Researcher: The target is a bacterial DUF1542 domain-containing protein, possibly just one domain of it: IKNQHKSGDPIEARRGLHNKSIDEVAQATKDAITADTTLTEAEKETQRGNVDKEATKAKEELAKAKDADALDKAYGDGVTNIKNQHKSGDPIEARRGLHNKSIDEVAQATKDAITADTTLTEA

The starting antibody Fv, numbered sequentially along each chain, is: VH: QVQLQQSGAELVKPGASVKLSCKASGYTFTKYFIHWVKQRPGQGLEWIGEIFPHAGKANYNQIFEGKATLTVDKSSTTAYLQLSSLTSEDSAVYYCARELYSNNAMDYWGQGTSVTVSS VL: DIVMTQSPSSLTVTAGEKVTMTCKSSQSLYNSSTGSNALTWYQQIPGQPPKLLIYWASKRYSGVPDRFTGSGSGTDFTLTISSVQAEDLAVYYCQNTGTLPFTFGVGTKLELK

This is the structural model for those sequences.
Amino acid sequence: IKNQHKSGDPIEARRGLHNKSIDEVAQATKDAITADTTLTEAEKETQRGNVDKEATKAKEELAKAKDADALDKAYGDGVTNIKNQHKSGDPIEARRGLHNKSIDEVAQATKDAITADTTLTEA
Amino acid sequence: QVQLQQSGAELVKPGASVKLSCKASGYTFTKYFIHWVKQRPGQGLEWIGEIFPHAGKANYNQIFEGKATLTVDKSSTTAYLQLSSLTSEDSAVYYCARELYSNNAMDYWGQGTSVTVSS
Amino acid sequence: DIVMTQSPSSLTVTAGEKVTMTCKSSQSLYNSSTGSNALTWYQQIPGQPPKLLIYWASKRYSGVPDRFTGSGSGTDFTLTISSVQAEDLAVYYCQNTGTLPFTFGVGTKLELK
Repeated sequence: IKNQHKSGDPIEARRGLHNKSIDEVAQATKDAITADTTLTEAEKETQRGNVDKEATKAKEELAKAKDADALDKAYGDGVTNIKNQHKSGDPIEARRGLHNKSIDEVAQATKDAITADTTLTEA
Repeated sequence: QVQLQQSGAELVKPGASVKLSCKASGYTFTKYFIHWVKQRPGQGLEWIGEIFPHAGKANYNQIFEGKATLTVDKSSTTAYLQLSSLTSEDSAVYYCARELYSNNAMDYWGQGTSVTVSS
Repeated sequence: DIVMTQSPSSLTVTAGEKVTMTCKSSQSLYNSSTGSNALTWYQQIPGQPPKLLIYWASKRYSGVPDRFTGSGSGTDFTLTISSVQAEDLAVYYCQNTGTLPFTFGVGTKLELK
């Protein structure tokens, strides 16, 4: 049968707009994953792949939907599921705090060594 | 600095409509969902819906369908909440908030706009 | 819709005490793709907008003190404040952020003696 899309078919137009927006949300989510400095490259690859899987599932549900309410539900669920594939790692400030603590421990050890060395001269 | 600046308080009559604004700055407006949340005096929070500014596409809590309309103007980086057929149940503070793109959590919130519906 | 049930409705404690509050969802919030739960906690100080505290059930948002700990999975979640400070006076809300609509609990109000 066919796939004759008519101008003015509100259900098919709605399905088309939802499909396009799913792709746009999927790309925005993958971009956010790529830019997330709390994730390793392996984690980024996994999460971007999961976004693609959820986008495919959302489009399958959109294809099955028979009325506007079903289309809107499939779209909203799809958008939600796609965005939920991005799980940030530890906050960058928490990671910097742990790193800075280690630097401070080294810096204190260095200061202690300098203090014990009375041969240092200062201008 | 990410900032969401909301429009001023509204005093409106029953049956009227009102359009609230949320001006975003300090980030790329089109890349982040904006959520809207209602809080009646002394009450908890209700999720109204979300909009993706790039596509201009909104998802609603079904209890606000027909009541709330979410739109954006990309050129002014502003999100809007329109409330129609106002009743006393619509008297509340309305917040806009930006999504974190993780867990659908909202990391930056506007200061809120008070809407009072009076006879 | 997922119903979010918070308890207790209010707590009155002395500064420095440990407090625990719970949030139960009517359906699981577990996300098998990420191995985490789509549950978010907010703090709302009177007269202010909500602030994000915890997302993915247990991850602290940037700048949130480590005395705030989120835990739990599935349908049962807990927010713990290990030593309550005066600035923690607020209402705490959990939110389902995994399934539309993103419903909130009614909140737990924290007060100091």

Modeller: All structures and binding effects here are predictions, with no binder made or tested.

Researcher: What does heavy N103L + light T97A do?

Modeller: Predicted affinity decreases sharply. Heavy Asn103 in CDR-H3 and light Thr97 in CDR-L3 only graze target Asn84, with Asn103 also near His86. Both lose a polar group, but the mutant has no reliable pose and those faint contacts don't explain the drop. The starting design remains the reference.

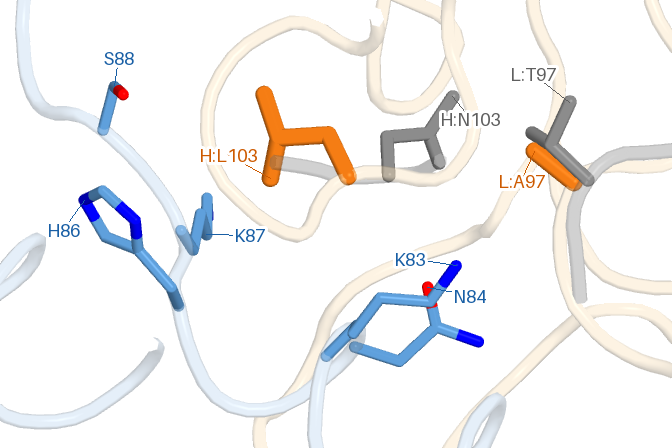
Heavy N103L + light T97A laid onto the earlier pose near target Asn84 and His86, with old side chains gray, new ones orange and target residues blue. The close-ups each come from a single predicted structure, whose polar contacts are dashed; the discussion ignores those that don't recur across predictions.

Researcher: And light T34W + light L100F?

Modeller: Computed binding goes far down. Light Thr34 in CDR-L1 rests against target Gln85 and Lys87, and light Leu100 in CDR-L3 against Gly76. Larger aromatic rings might crowd either spot, though the mutant's placement is too uncertain to tell.

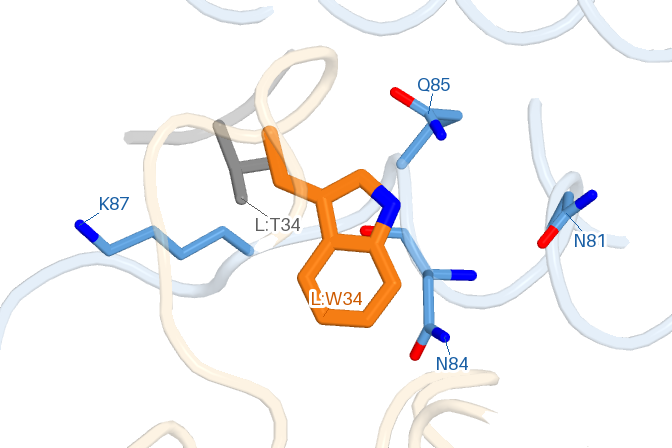
Light T34W laid onto the earlier pose, with target Gln85 and Lys87.

Researcher: How about light N31D + light S62D?

Modeller: This mutant is much less likely to bind, by the model, and has no dependable pose. Light Asn31 in CDR-L1 only brushes target Asn84 and Gln85, while light Ser62 in CDR-L2 has no lasting contact. Both substitutions add negative charge, but the contacts leave the loss unexplained.

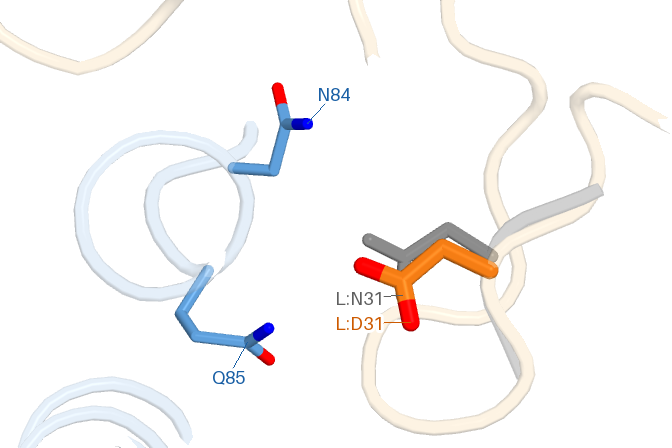
Light N31D laid onto the earlier pose, with target Asn84 and Gln85.

Researcher: What happens with heavy A55Y + heavy N104Y?

Modeller: There is a large decrease in predicted affinity, with no trustworthy pose. Heavy Asn104 in CDR-H3 hydrogen-bonds to target Lys83 and Asn84, which a long tyrosine probably cannot do from the same place. Heavy Ala55 in CDR-H2 just skims Ser21 and Glu24, and its added bulk could also contribute.

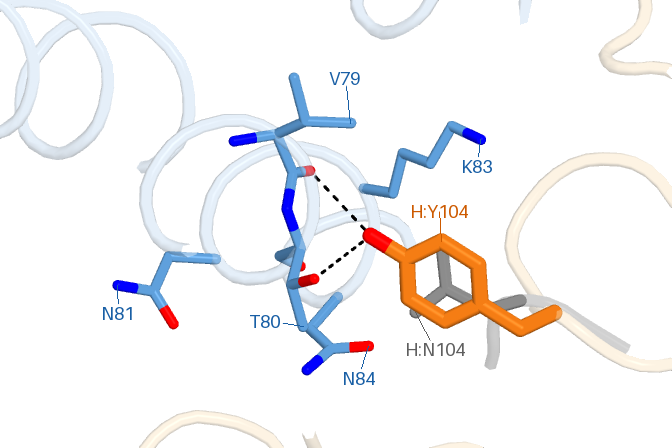
Heavy N104Y with target Thr80, Lys83 and Asn84.

Researcher: What about heavy H54T + light G98Q?

Modeller: Computed binding goes up, and this mutant becomes the reference. Heavy Thr54 in CDR-H2 lies against target Glu24, as histidine did. Light Gln98 in CDR-L3, like the glycine, only grazes Thr80, Asn81 and Asn84. Next door, light Thr97 gains a backbone hydrogen bond to Asn84, so the loop may sit better, but neither substitution can be credited alone.

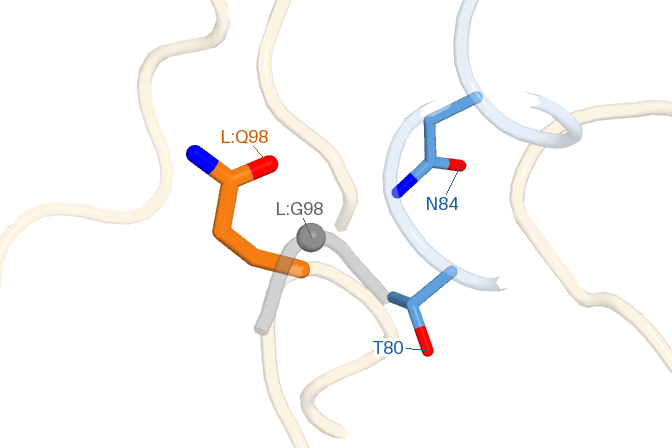
Light G98Q with target Thr80 and Asn84.

Researcher: From there, heavy T54L + heavy A55S?

Modeller: Predicted affinity increases, so both carry forward into a new reference. Heavy Leu54 keeps the contact with target Glu24, perhaps offering more surface to its hydrocarbon stem. Heavy Ala55 now rests on target Ser21, and serine keeps that fit while adding a hydrogen bond. A small hydroxyl plausibly suits this polar patch of helix.

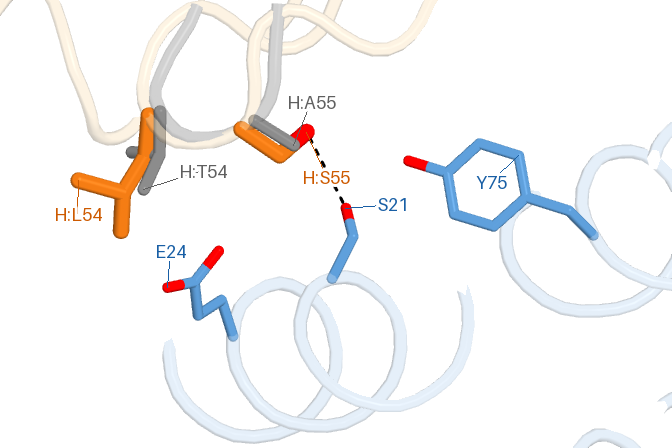
Heavy T54L + heavy A55S with target Ser21 and Glu24.

Researcher: How does heavy E50Q + heavy S55R compare?

Modeller: It is less likely to bind, by the model. At heavy position 50 in CDR-H2, the salt bridge to target Lys83 becomes a neutral hydrogen bond. Heavy Arg55 gives up Ser21 and forms a salt bridge with Glu24, but also presses against the like-charged Lys20. Heavy Lys57 loses target Leu17, and light Tyr55 loses a hydrogen bond to Ser88. The new charge pair apparently cannot offset all this.

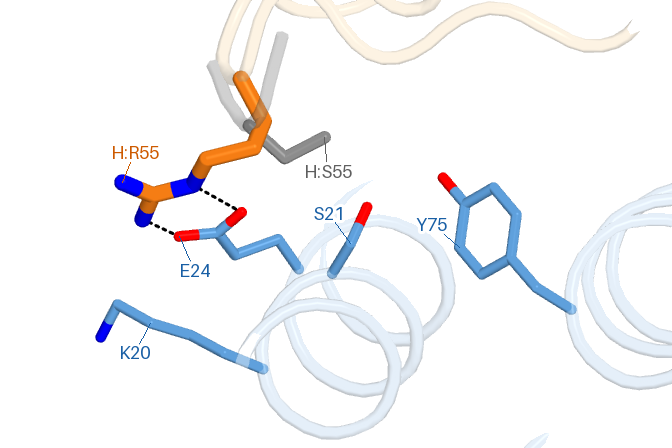
Heavy S55R with target Lys20, Ser21 and Glu24.

Researcher: And heavy E99T + light W56Y?

Modeller: Computed binding goes down. Heavy Glu99 in CDR-H3 also forms a salt bridge with target Lys83, whereas the short, neutral threonine holds no contact. Heavy Tyr101 loses its hold on Thr29, Lys83 and His86, though heavy Ser102 picks up Thr29 and His86. In CDR-L2, light Tyr56 keeps tryptophan's contacts with Asn84 and Lys87 and adds hydrogen bonds to the backbone of Asn84 and His86. I suspect the lost charge outweighs those gains.

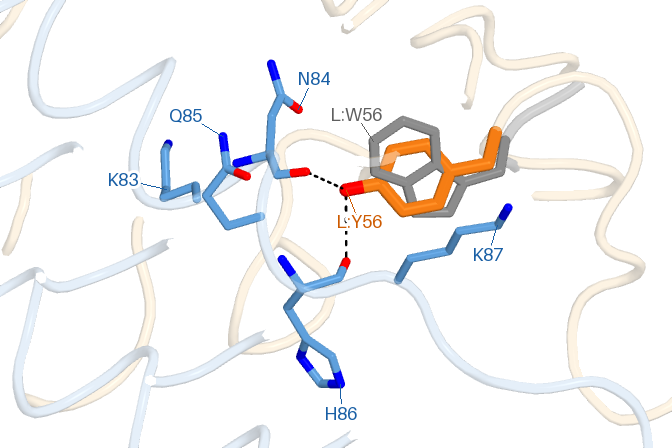
Light W56Y with target Asn84, His86 and Lys87.

Researcher: What comes of heavy K57L + heavy Y101G?

Modeller: The mutant is more likely to bind, by the model, and takes over as the reference. In CDR-H2, heavy Lys57 touches target Leu17 and Tyr75, while leucine settles against His18, Ser21 and Tyr75. An uncharged, branched side chain may fit better beside those rings. In CDR-H3, heavy Gly101 gives up tyrosine's packing against Ala28, Thr29, Ala32 and Lys83 but keeps the backbone hydrogen bond to His86. That ring seems dispensable, at least alongside Leu57.

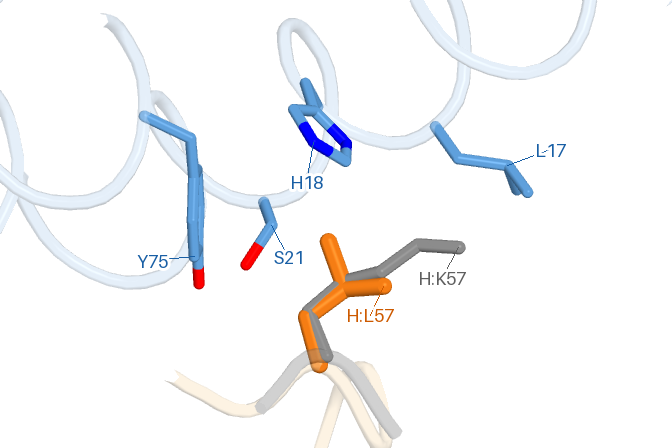
Heavy K57L with target Leu17, His18, Ser21 and Tyr75.

Researcher: What about heavy F52I + heavy L54M?

Modeller: Predicted affinity decreases steeply, and no reliable pose emerges. In the reference, heavy Phe52 in CDR-H2 covers target Glu24 and Val25, with heavy Leu54 also on Glu24. Both replacements are still hydrophobic, so shape may matter, such as the loss of phenylalanine's flat face.

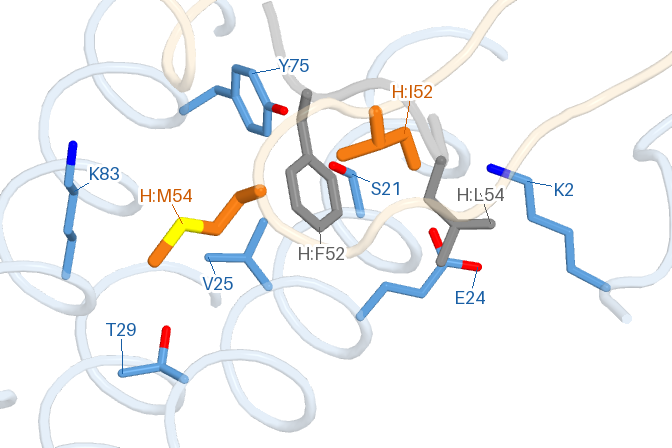
Heavy F52I + heavy L54M with target Glu24 and Val25.

Researcher: And heavy F33Y + light Q98L?

Modeller: Computed binding goes a long way down, and the pose shifts. Heavy Phe33 in CDR-H1 nestles against target Val25, Val79 and Lys83, but tyrosine only brushes Tyr75, Val79 and Lys83. Its hydroxyl may be unwelcome in that largely nonpolar spot. Light Leu98 loses glutamine's faint contacts with Thr80 and Asn84. Heavy Gly101 and Asn104 lose hydrogen bonds to His86 and Thr80, respectively, although heavy Ser102 gains one to His86.

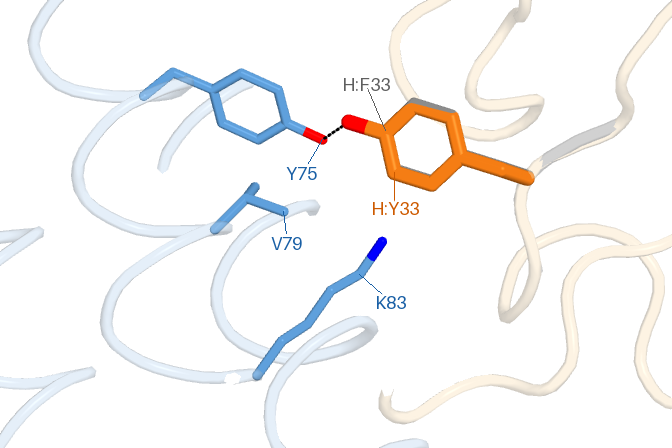
Heavy F33Y with target Tyr75, Val79 and Lys83, the old binder laid onto the new pose.

Researcher: What does heavy G101F + heavy S102I do?

Modeller: Predicted affinity is about unchanged, so the reference stays. Heavy Phe101 keeps the backbone hydrogen bond to target His86 and leans on that residue too. Heavy Ile102 meets Ala28, Thr29 and Lys83, where serine only grazed Lys83, and heavy Asn103 bonds to the His86 backbone. Meanwhile light Thr34 loses Lys87 and light Lys59 loses Ser88, so gains and losses may cancel.

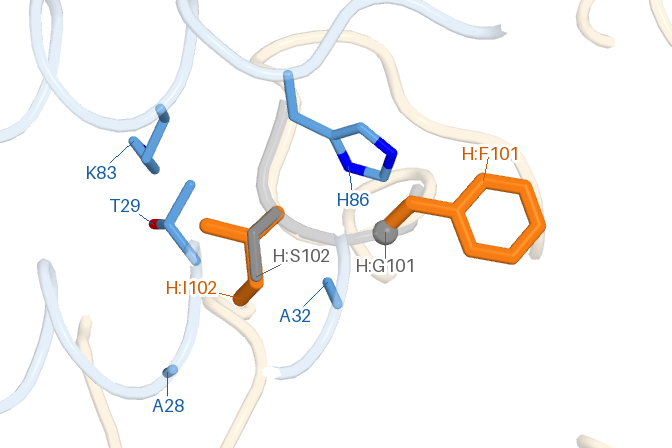
Heavy G101F + heavy S102I with target Ala28, Thr29, Lys83 and His86.

Researcher: How about heavy F52L + heavy E99G?

Modeller: By the model, it is far less likely to bind. Heavy Leu52 only skims target Ser21 and Val25, and heavy Gly99 has no side chain to pair with Lys83. Heavy Ser55 loses its packing on Ser21, and the hydrogen bonds from heavy Gly101 to His86 and light Tyr55 to Ser88 go too. Either substitution could be responsible, since both positions also feature in earlier predicted losses.

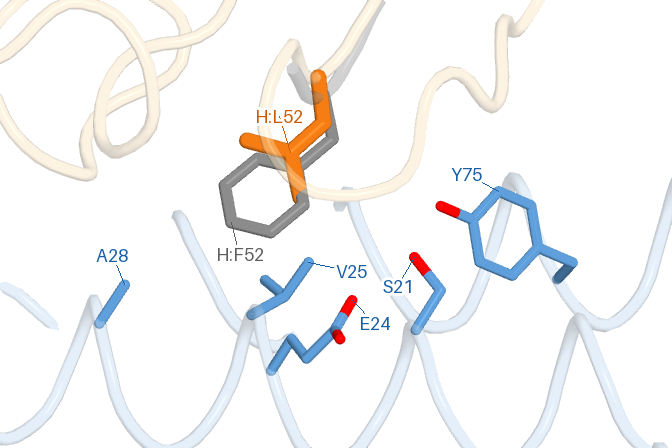
Heavy F52L with target Ser21, Glu24 and Val25.

Researcher: And heavy L57G + heavy G101Y?

Modeller: Computed binding goes down. Heavy Tyr101 recovers its packing against target Ala28, Thr29, Ala32 and Lys83 and keeps the His86 bond. Heavy Gly57, however, loses His18 and Ser21 and scarcely reaches Tyr75. This suggests that leucine at 57 is worth more than a ring at 101, though neither change is isolated.

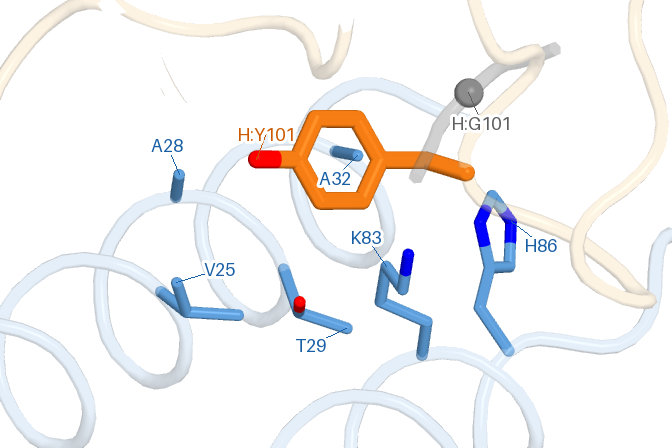
Heavy G101Y with target Ala28, Thr29, Ala32, Lys83 and His86.

Researcher: What happens with heavy F52H + light A38V?

Modeller: Predicted affinity decreases. Heavy His52 keeps target Glu24 and Val25 and adds a hydrogen bond to Ser21. Light Val38 in CDR-L1 sits against Asn84, which alanine only grazed. But heavy Asn104 loses its Thr80 bond and Lys83 packing, and the His86 bond passes from heavy Gly101 to Ser102. The local gains may come at the cost of unsettling CDR-H3.

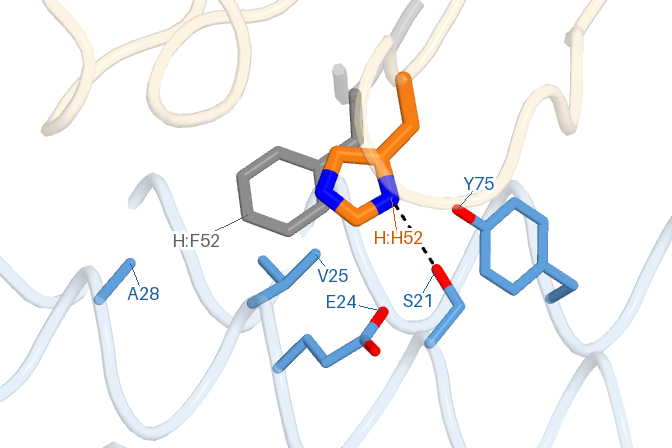
Heavy F52H with target Ser21, Glu24 and Val25.

Researcher: And heavy F52K + light S33T?

Modeller: Computed binding goes down heavily. Heavy Lys52 keeps target Val25 but loses Glu24, forming no salt bridge despite its charge. In CDR-L1, light Ser33 hydrogen-bonds to Gln85, whereas threonine touches Asn50 instead. Heavy Lys31 loses its salt bridge to target Asp31, heavy Ser55 its Ser21 packing and heavy Gly101 its His86 bond. New contacts from heavy Ser102 and light Trp56 to the target's loop apparently don't compensate.

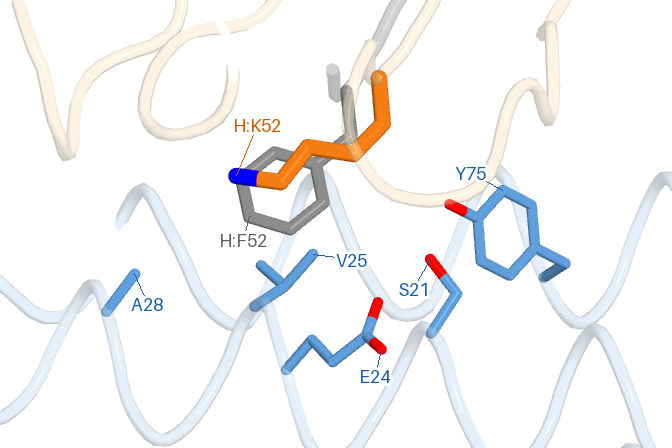
Heavy F52K with target Ser21, Glu24 and Val25.

Researcher: What about light Y55N + light K59H?

Modeller: The mutant is about as likely to bind, by the model, and the reference stays. Light Tyr55, in the framework, rests on and hydrogen-bonds to target Ser88, while asparagine holds no contact. Light Lys59 in CDR-L2 lies along Lys87 to Gly89 and bonds to the Gly89 backbone, whereas histidine only brushes Ser88 to Pro91. Light Ser36 also loses its bond to Lys87. This end of the target's loop seems to contribute little.

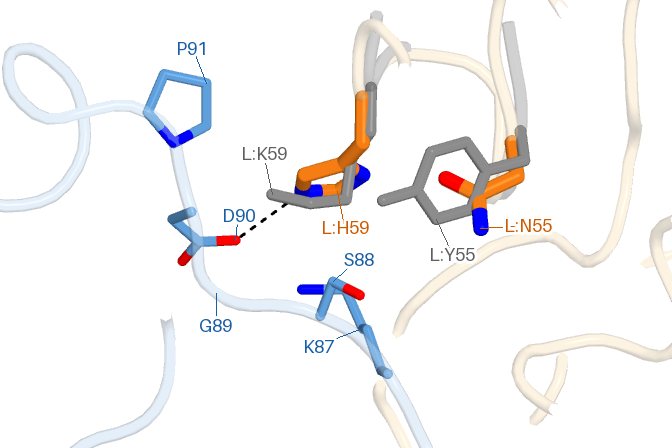
Light Y55N + light K59H with target Lys87, Ser88, Gly89, Asp90 and Pro91.

Researcher: Which design comes out best overall?

Modeller: The reference carrying heavy H54L + heavy A55S + heavy K57L + heavy Y101G + light G98Q. Its predicted affinity is far above that of the start, and its interface is modelled with confidence: VH: QVQLQQSGAELVKPGASVKLSCKASGYTFTKYFIHWVKQRPGQGLEWIGEIFPLSGLANYNQIFEGKATLTVDKSSTTAYLQLSSLTSEDSAVYYCARELGSNNAMDYWGQGTSVTVSS VL: DIVMTQSPSSLTVTAGEKVTMTCKSSQSLYNSSTGSNALTWYQQIPGQPPKLLIYWASKRYSGVPDRFTGSGSGTDFTLTISSVQAEDLAVYYCQNTQTLPFTFGVGTKLELK

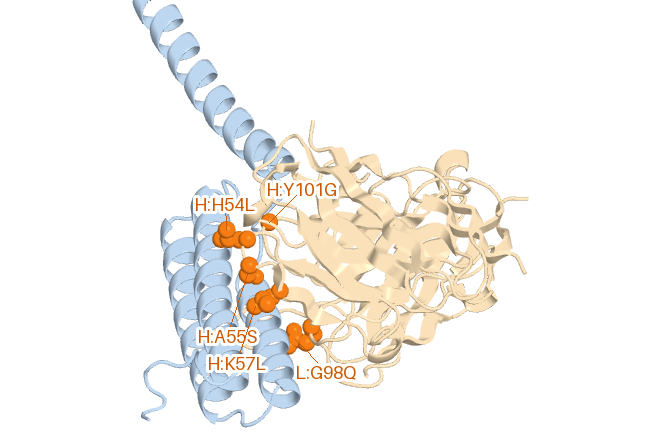
The whole final complex, with the target pale blue, the binder pale orange and side chains that differ from the start as orange spheres.

Researcher: So what does this target want from a binder?

Modeller: The substitutions come in pairs, so preferences at single positions are inferences. The predictions favor acidic heavy Glu50 and Glu99 around target Lys83, with the amide of heavy Asn104 bonding to Thr80, Lys83 and Asn84. They favor phenylalanine at heavy 33 and 52, covering the helical surface at Glu24, Val25 and Val79. In CDR-H2, they favor leucine at 54 against Glu24, a small hydroxyl at 55 for Ser21, and leucine at 57 against His18 and Tyr75.

Heavy 101 appears to need its backbone bond to His86 more than any particular side chain. On the light chain, the favored design has Ser33 bonding to Gln85, Trp56 against Asn84 and Lys87, and Gln98 beside the Thr97 backbone bond to Asn84, while positions 55 and 59 look tolerant.

The predictions argue against removing either acid at Lys83, replacing either phenylalanine even with a close relative, or putting a large side chain at heavy 55. Bulky rings at heavy 104 or light 34 and 100 are also suspect. Extra contacts alone are a poor guide, especially when they come with lost ones around target Lys83.